# Tuning a nanobody against A-type ATP synthase subunit E

The starting design is a nanobody that sits on a largely helical surface of A-type ATP synthase subunit E from Saccharolobus solfataricus. All structures and binding effects here are computed, and none is measured.

Target sequence: MDFEQLLDKSLNKVREEIKTELSKSLDEAIKLLNEGHNKIVQEYSQRINELIVKTKEEIEGEKARLEVENKRTLLVEKEYWINKVYERVLGKIGEVVKTKEYKDAIENIISKEIKEIREEKVTIYCSPNDKLMIEKIVGNNKNVTVKTDEKMLGGIKIYFERSGLTRDFSLKLILDQVFDSMRGKISDMLFGGK

Starting nanobody: EVQLVESGGGLVQPGGSLTLSCAASGFNSVTYPMAWYRQAPGKKRELVAGISSTDNTYYMDSVKGRFTISRDNAKNSVYLQMNSLRAEDTAVYYCATGRVGRQSLRSPEDAILWGQGTLVTVSS

Computed backbone of the complex, before any changes:
């Protein structure tokens, strides 16, 4: 083997060793980059999914809150207008208490309530404007006392002295009971079932 | 704007007195049943006192004789006079309105509008 052949063989050996070491380093670098890339992609994908889930939960919570608030607002607005009807009817009490139908209803209540209690003393409370009418209905019954209540607008309250029981037939209470029992129908008449 | 605003809460010694106020705005409270509720920490909101649109009043048993509910139609306001206060009266007190025609507001579900509440603390 001459000197030129030995030199070529040595140079080729060094070149191949350099190529092998460089190839190893490149393969290792590519592997590290792929592992780092996959790790970053996985980590950010998880963070994005967590954010999506969290944001979706917050949106659903806010939507539910707004739905409850909207229903409450509608309920308050409907109650306001039902109350306007109530106020208008209440303002007509002065006309109602002058009617024959009102007088007949009071006579019926007194007759029914006093007919069943002959020995017990009772006190009938009424408005000042109704006192004379009610005294005429009661007549000379010694067991019945008629008193006025300045806050009453109509109707009567009957106090049974022995039992301590009061039966309330005041017009304001009757109106309250009608509105409570007929709220659905009144609402339908005002708002068309909406 | 329809709302209820409570005021008059504070710190008071046992045996003391407070007057709570509930001002209604945006509607006429005269035609509505009104009530005071309270909620102590960790407990359910409970009725304290109520007043109907016909001025019939009612109270929970533990406050009868000590508390008085009243209404001032001219001021569109409801009051709770609290006397002989006890440590167990410590709570946030809420004013509430029910539907027109309802005779009583014995359950929180009967109320349609609430105030934000006022704190009453009874301690030595």
């Amino acid at each position: 083997m001459d000197f030129e052949q030995l030199l070529d063989k040595s140079l080729n050996k060094v070149r191949e060793e350099i190529k092998t070491e460089l190839s190893k380093s490149l393969d290792e670098a590519i592997k590290l980059l792929n592992e780092g890339h996959n790790k970053i992609v996985q980590e950010y994908s998880q963070r994005i999914n967590e954010l999506i889930v969290k944001t979706k939960e917050e949106i659903e919570g806010e939507k539910a809150r707004l739905e409850v608030e909207n229903k409450r607002t509608l309920l308050v607005e409907k109650e306001y207008w039902i109350n306007k009807v109530y106020e208008r009817v209440l303002g007509k009490i002065g006309e109602v208490v002058k009617t024959k139908e009102y007088k007949d209803a009071i006579e019926n209540i007194i007759s029914k309530e006093i007919k069943e209690i002959r020995e017990e003393k009772v006190t009938i409370y009424c408005s000042p404007n109704d006192k004379l009418m009610i005294e005429k209905i009661v007549g000379n019954n010694k067991n019945v006392t008629v008193k006025t209540d300045e806050k009453m607008l109509g109707g009567i309250k009957i106090y049974f002295e022995r039992s301590g029981l009061t039966r309330d037939f005041s017009l304001k209470l009757i109106l309250d009971q009608v509105f409570d029992s007929m709220r659905g129908k009144i609402s339908d008449m005002l708002f068309g079932g909406k | 704007e329809v709302q209820l605003v409570e005021s008059g809460g504070g710190l008071v010694q046992p045996g003391g007195s407070l007057t709570l106020s509930c001002a209604a705005s945006g509607f006429n409270s005269v035609t509505y049943p009104m009530a005071w509720y309270r909620q102590a920490p960790g407990k359910k909101r409970e009725l304290v006192a109520g007043i109907s649109s016909t001025d019939n009043t009612y109270y929970m048993d533990s406050v009868k004789g000590r508390f008085t509910i009243s209404r001032d139609n001219a001021k569109n306001s409801v009051y709770l006079q609290m006397n002989s206060l006890r440590a167990e009266d410590t709570a946030v007190y809420y004013c509430a309105t029910g539907r027109v025609g309802r005779q009583s507001l014995r359950s929180p579900e009967d109320a349609i509008l609430w105030g934000q509440g006022t704190l009453v603390t009874v301690s030595s």

Numbering runs sequentially along each chain rather than following an antibody scheme. In the binder's CDR3 loop, the Val100 backbone hydrogen-bonds to target Glu79 and Arg183, Arg99 lies against that same pair, and Arg102 forms a salt bridge with target Asp180. CDR1 meets target Glu79, Asn83 and Tyr86, while CDR2 reaches target Lys172 and Asp176. Each trial mutates the best design so far and is compared with it.

## 1. Arg99Tyr

What happens when an aromatic ring replaces this CDR3 arginine?

Prediction: Arg99Tyr is expected to reduce affinity. Tyrosine removes a positive charge near target Arg183, but that charge may also complement target Glu79. The mutant cannot be placed reliably, so the cause is uncertain, and the starting design stays.

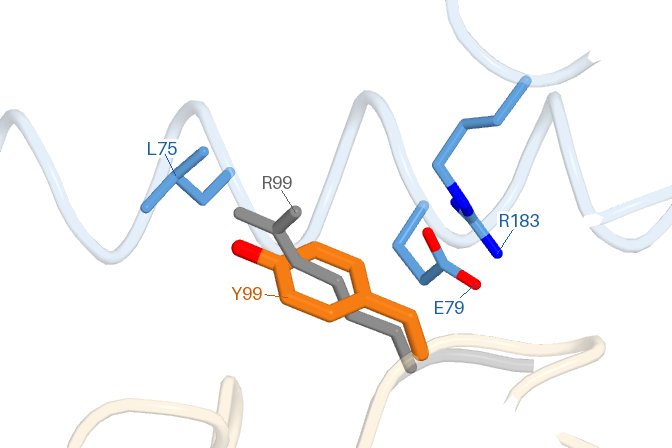
Arg99Tyr, with the old side chain gray, the new one orange, and target Leu75, Glu79 and Arg183 blue. The close-ups each come from a single predicted structure, whose polar contacts are dashed; only those that persist from model to model count as bonds in the text.

## 2. Val100Lys

Does a lysine suit the next position along CDR3?

Prediction: Val100Lys is computed to be unfavorable and is dropped. Valine rests against target Tyr86 while its backbone makes hydrogen bonds. No dependable pose emerges with lysine, whose long, charged side chain may fit that spot poorly.

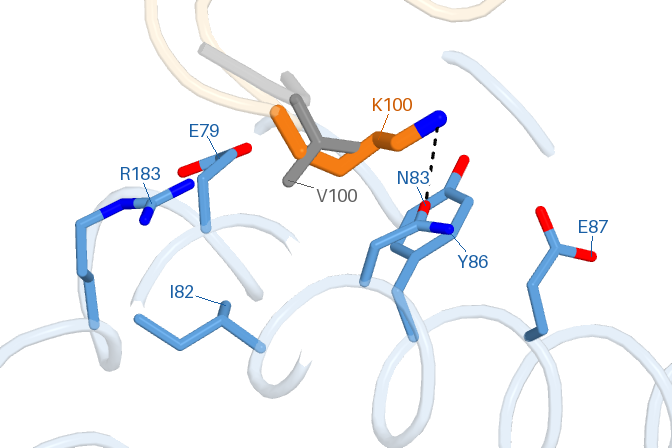
Val100Lys with target Glu79, Asn83, Tyr86 and Arg183.

## 3. Tyr32Arg

How does a positive charge in CDR1 fare near target Glu79?

Prediction: Tyr32Arg leaves expected affinity about the same and is not kept. Tyrosine lies against target Glu79 and Asn83. Arginine could in principle pair with the glutamate, but the model is too uncertain to show this.

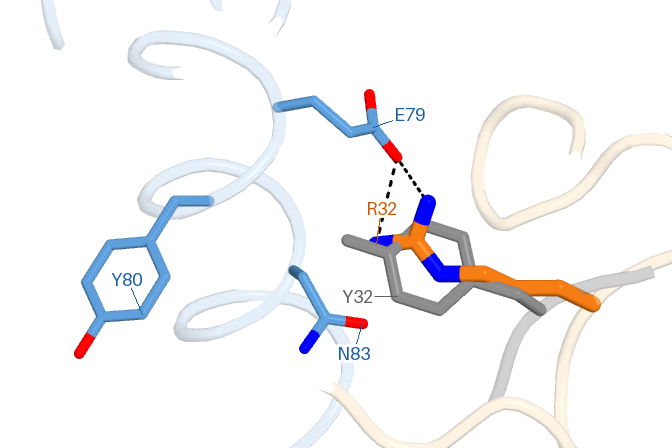
Tyr32Arg with target Glu79, Tyr80 and Asn83.

## 4. Arg99His

What does a smaller, mostly neutral ring do at binder position 99?

Prediction: Arg99His is disfavored by the calculation, so arginine stays. Histidine may not reproduce arginine's packing against target Glu79 and Arg183, though there is no trustworthy structure to confirm this.

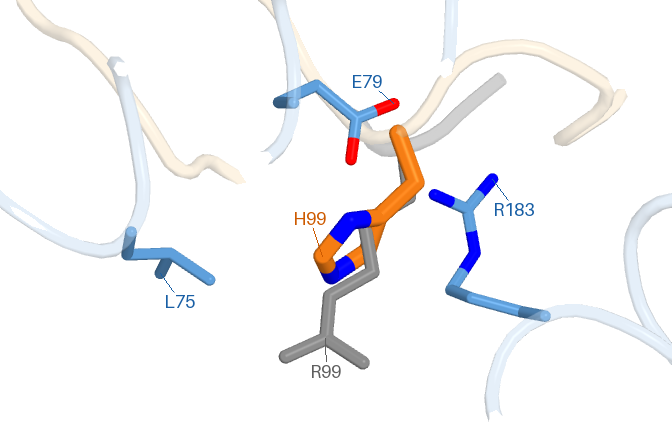
Arg99His with target Leu75, Glu79 and Arg183.

## 5. Tyr32Asn + Arg99Tyr + Leu105Ile

What if Arg99Tyr comes with a smaller CDR1 residue and a conservative CDR3 swap?

Prediction: Tyr32Asn + Arg99Tyr + Leu105Ile is predicted to bind better and becomes the best design so far. Binder Tyr99 lies against target Leu75, Glu79 and Arg183, without arginine's like-charge pairing. Binder Asn32 only grazes target Asn83, and position 105 has no stable contact before or after.

Elsewhere, binder Asp55 gains a salt bridge to target Lys151, and binder Arg102 settles against target Asp180 while nearing the positive target Arg183. Hydrogen bonds from binder Thr31 to target Asn83 and binder Ser53 to target Lys172 are lost. Since Arg99Tyr alone is disfavored, context seems to matter, but no single mutation can take the credit.

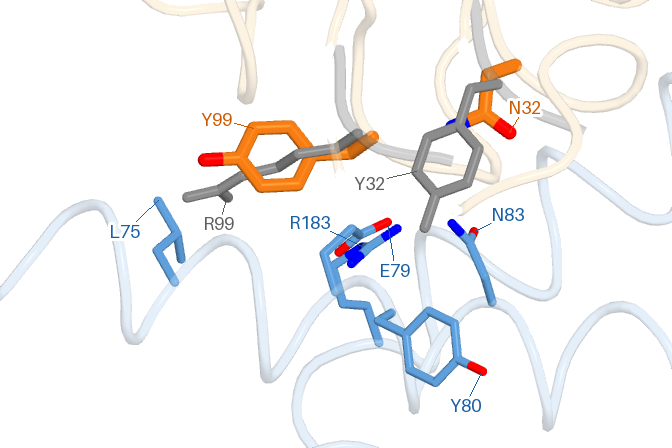
Arg99Tyr and Tyr32Asn with target Leu75, Glu79, Asn83 and Arg183.

## 6. Asn32His + Ser53Trp + Ile112Trp

How does the interface respond to a new ring in each loop?

Prediction: Asn32His + Ser53Trp + Ile112Trp is expected to reduce affinity and is set aside. Binder Ser53 hydrogen-bonds to target Asp176, and binder Ile112 fits against target Leu75, Val76 and Glu79. Losing the hydroxyl or adding bulk could disturb these contacts, but the mutant's placement is unresolved.

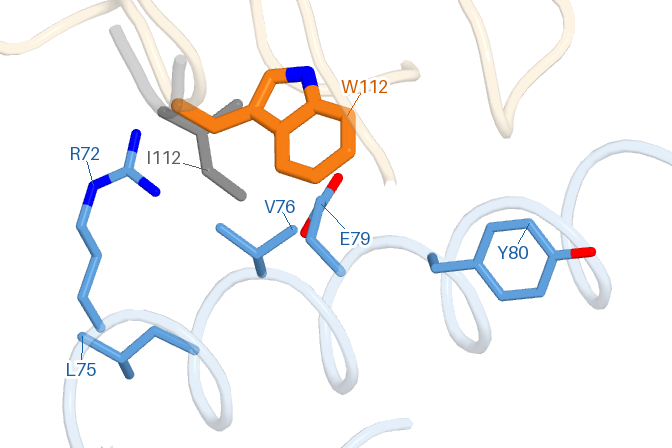
Ile112Trp with target Leu75, Val76 and Glu79.

## 7. Val30Ile + Glu109Asp

Do conservative changes matter at positions without stable target contacts?

Prediction: Val30Ile + Glu109Asp is favored by the calculation and carried forward. Binder Ile30 just brushes target Lys172, and binder Asp109 makes no lasting contact, which explains little. The benefit may be indirect: binder Phe27 now packs against target Glu79 and Tyr80, and the binder's framework Val2 also reaches that tyrosine.

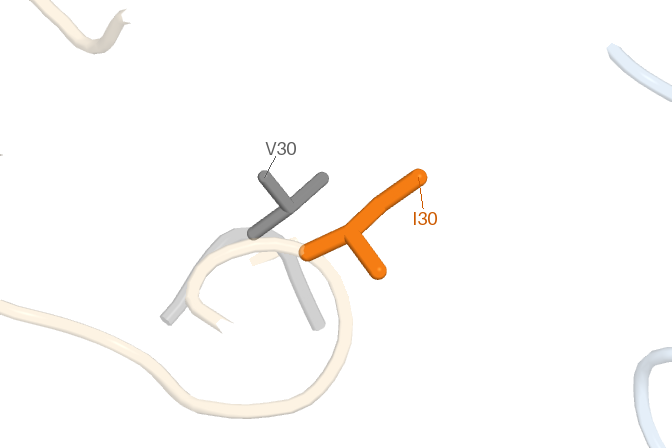
Val30Ile, with no target residue near enough to be drawn.

## 8. Val100Gln

Can a neutral, polar side chain stand in for the CDR3 valine?

Prediction: Val100Gln is predicted to bind far worse, and valine stays. Valine now nestles against target Asn83, Tyr86 and Phe179, a largely aromatic patch suited to a compact hydrophobic group. Glutamine yields no convincing pose, perhaps because its length and polarity upset both this packing and the backbone hydrogen bonds.

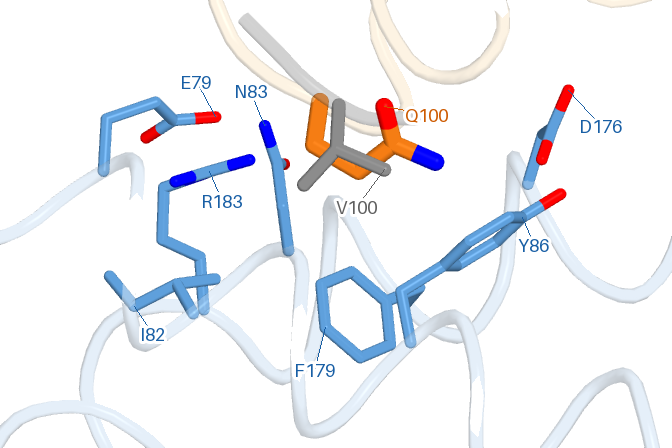
Val100Gln with target Asn83, Tyr86 and Phe179.

## 9. Thr31Leu + Asn32Tyr

What follows from enlarging two small, polar CDR1 residues?

Prediction: Thr31Leu + Asn32Tyr is computed to be strongly unfavorable and is discarded. In the best design so far, both residues hydrogen-bond to target Asn83, and the threonine also touches target Tyr86. Leucine's side chain cannot make such a bond and tyrosine adds bulk. Either could contribute, as the new geometry is uncertain.

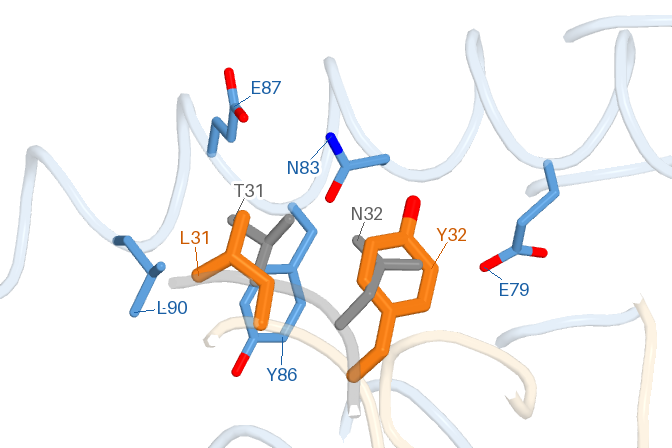
Thr31Leu and Asn32Tyr with target Glu79, Asn83 and Tyr86.

## 10. Ile30Tyr + Tyr99Glu

How does an acid near target Arg183 fare, together with a ring in CDR1?

Prediction: Ile30Tyr + Tyr99Glu is expected to reduce affinity and is not adopted. Binder Glu99 forms a salt bridge with target Arg183 but also sits near the negative target Glu79. Binder Tyr30 and Ser53 gain backbone hydrogen bonds with target Lys172, while binder Phe27 loses its packing against target Glu79, Tyr80 and Asn83. Repulsion and lost packing plausibly outweigh the new bonds.

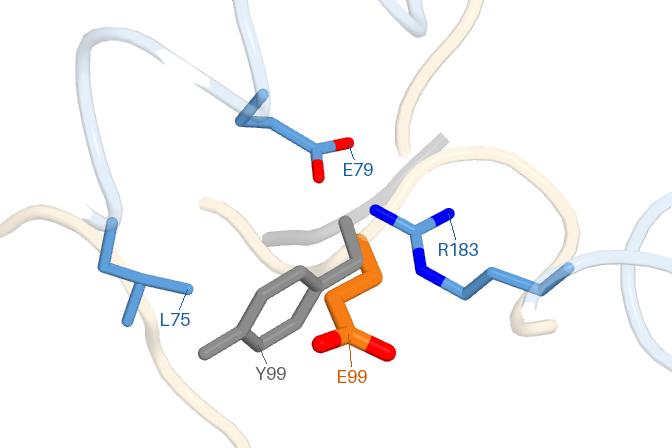
Tyr99Glu with target Leu75, Glu79 and Arg183.

## 11. Thr54Phe + Val100Trp

What do large aromatic residues do in CDR2 and CDR3?

Prediction: The calculation strongly disfavors Thr54Phe + Val100Trp, so neither is kept. Binder Thr54 leans on target Lys172, and tryptophan may be too large for valine's place by target Tyr86 and Phe179. With no reliable pose, this remains an inference.

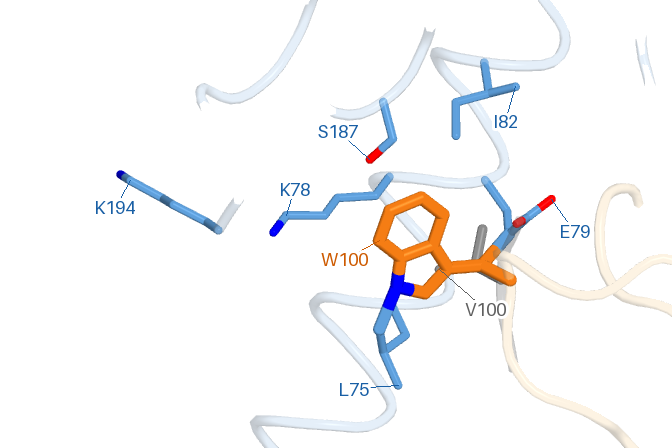
Val100Trp, with the old binder laid onto the new pose, and target Leu75, Lys78, Glu79 and Ile82.

## 12. Asn32Tyr + Val100Leu + Gln103Arg

What about leucine at binder position 100, alongside a new ring and a new charge?

Prediction: Asn32Tyr + Val100Leu + Gln103Arg is predicted to bind much worse and is dropped. Binder Gln103 touches target Leu173 and hydrogen-bonds to target Asp176. Arginine could complement that acid, but all three side chains grow, and leucine branches differently from valine. Crowding is possible, though the model settles on no clear arrangement.

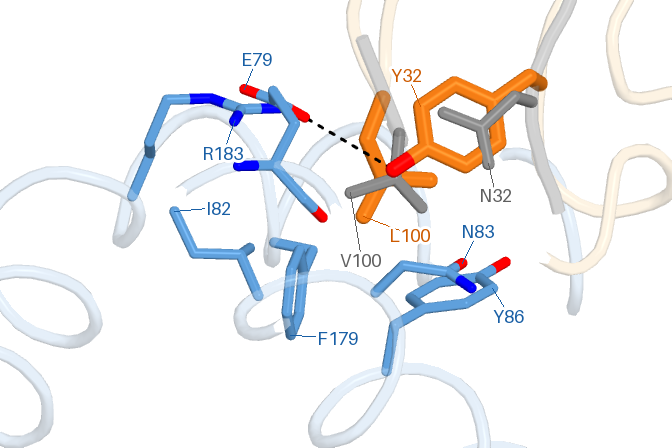
Val100Leu and Asn32Tyr with target Asn83, Tyr86 and Phe179.

## 13. Phe27His + Thr54Val + Gly101Arg

What happens when two contact residues change polarity and a glycine gains a side chain?

Prediction: Phe27His + Thr54Val + Gly101Arg is expected to reduce affinity sharply and is rejected. Binder Gly101 skims target Asp176 and Asp180, where arginine suits the charge but may lack room. Histidine makes the ring facing target Tyr80 more polar, and valine removes a hydroxyl near target Lys172. The new contacts cannot be assigned with confidence.

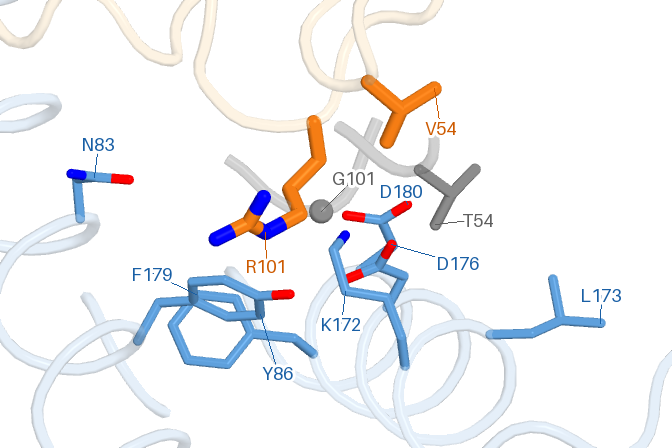
Gly101Arg and Thr54Val with target Lys172, Asp176 and Asp180.

## 14. Ile112Val

Does trimming one carbon near the end of CDR3 make a difference?

Prediction: Ile112Val is computed to be slightly favorable and joins the best design so far. Valine keeps isoleucine's contacts with target Leu75, Val76 and Glu79, while binder Gln103 loses its packing against target Leu173. These contacts do not explain the small gain.

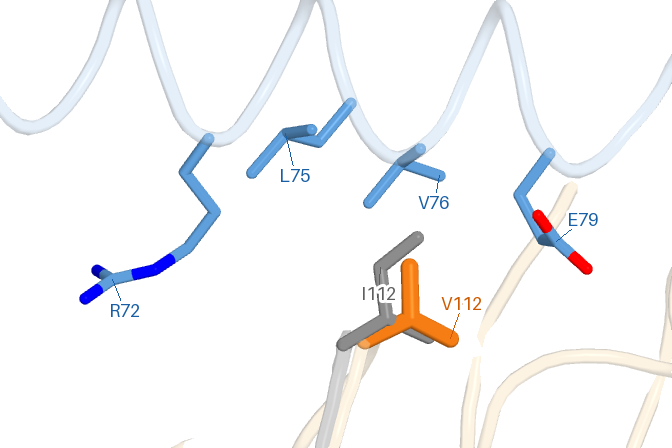
Ile112Val with target Leu75, Val76 and Glu79.

## 15. Ile30Val + Asn32Tyr + Tyr99Arg

What if three positions return to their starting residues?

Prediction: Ile30Val + Asn32Tyr + Tyr99Arg is predicted to bind far worse and is not retained. Binder Arg99 forms a salt bridge with target Glu79 but again puts positive charge beside target Arg183. Binder Tyr32 hydrogen-bonds to target Asn83, and binder Val30 and Ser53 to target Lys172. However, binder Val2 loses target Val76 and Tyr80, and binder Phe27 loses target Glu79. As in trial 10, added polar bonds seem not to offset repulsion and lost packing.

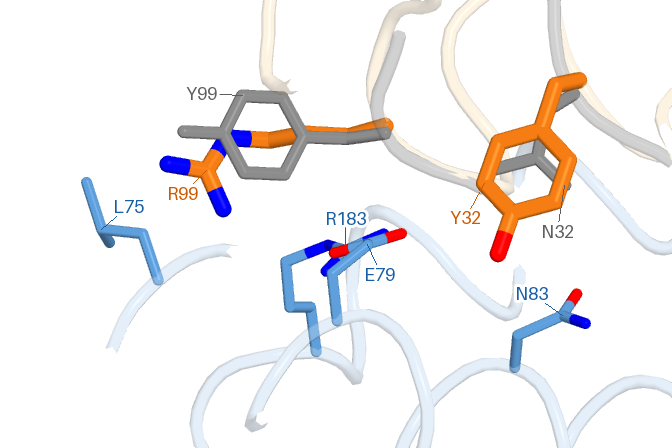
Tyr99Arg and Asn32Tyr with target Glu79, Asn83 and Arg183.

## 16. Asn32Tyr + Val100Met

How does a flexible hydrophobic residue fare at binder position 100, paired with tyrosine in CDR1?

Prediction: Asn32Tyr + Val100Met is strongly disfavored by the calculation and is left out. Asparagine lightly touches target Glu79 and Asn83, and valine also meets target Asn83. Enlarging both may crowd this stretch of helix, but no firm pose is available to check.

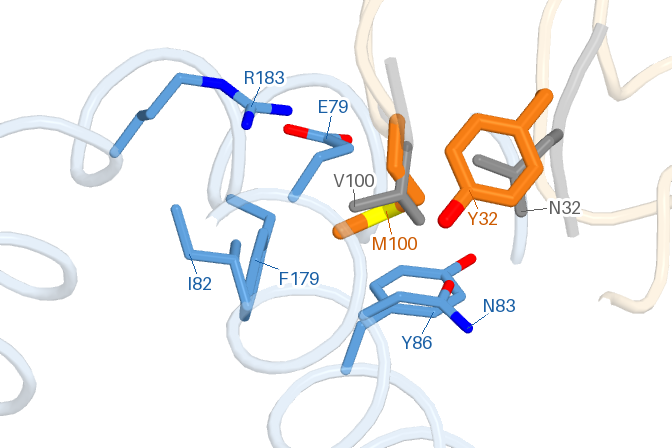
Val100Met and Asn32Tyr with target Glu79, Asn83, Tyr86 and Phe179.

## What this target wants from a binder

The overall best design, from trial 14, carries Val30Ile + Tyr32Asn + Arg99Tyr + Leu105Ile + Glu109Asp + Ile112Val. It is predicted to bind far better than the start, with moderate confidence in its modelled interface.

Final nanobody: EVQLVESGGGLVQPGGSLTLSCAASGFNSITNPMAWYRQAPGKKRELVAGISSTDNTYYMDSVKGRFTISRDNAKNSVYLQMNSLRAEDTAVYYCATGYVGRQSIRSPDDAVLWGQGTLVTVSS

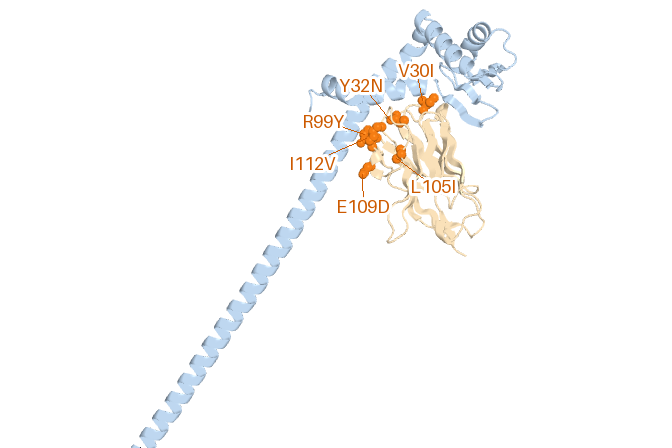
The final complex, with the target pale blue, the binder pale orange and side chains that differ from the start as orange spheres.

The predictions favor a compact, hydrophobic valine at binder position 100, packed against target Asn83, Tyr86 and Phe179, with its backbone bonded to target Glu79 and Arg183. Beside that oppositely charged pair, they favor neutral Tyr99 in the binder, though only in combination with other mutations, including the small Asn32.

The favored design also keeps hydrophobic binder residues Val2, Phe27 and Val112 along the target helix from Leu75 to Asn83. Small hydroxyl residues, binder Thr31 and Ser53, hydrogen-bond to target Asn83 and Asp176, while binder Asp55 and Arg102 pair with target Lys151 and Asp180.

The calculations argue against longer side chains at binder position 100. Less directly, since these mutations come in groups, they discourage returning a charge to position 99 or a ring to position 32, and trading the packing of binder Val2 and Phe27 for extra polar bonds.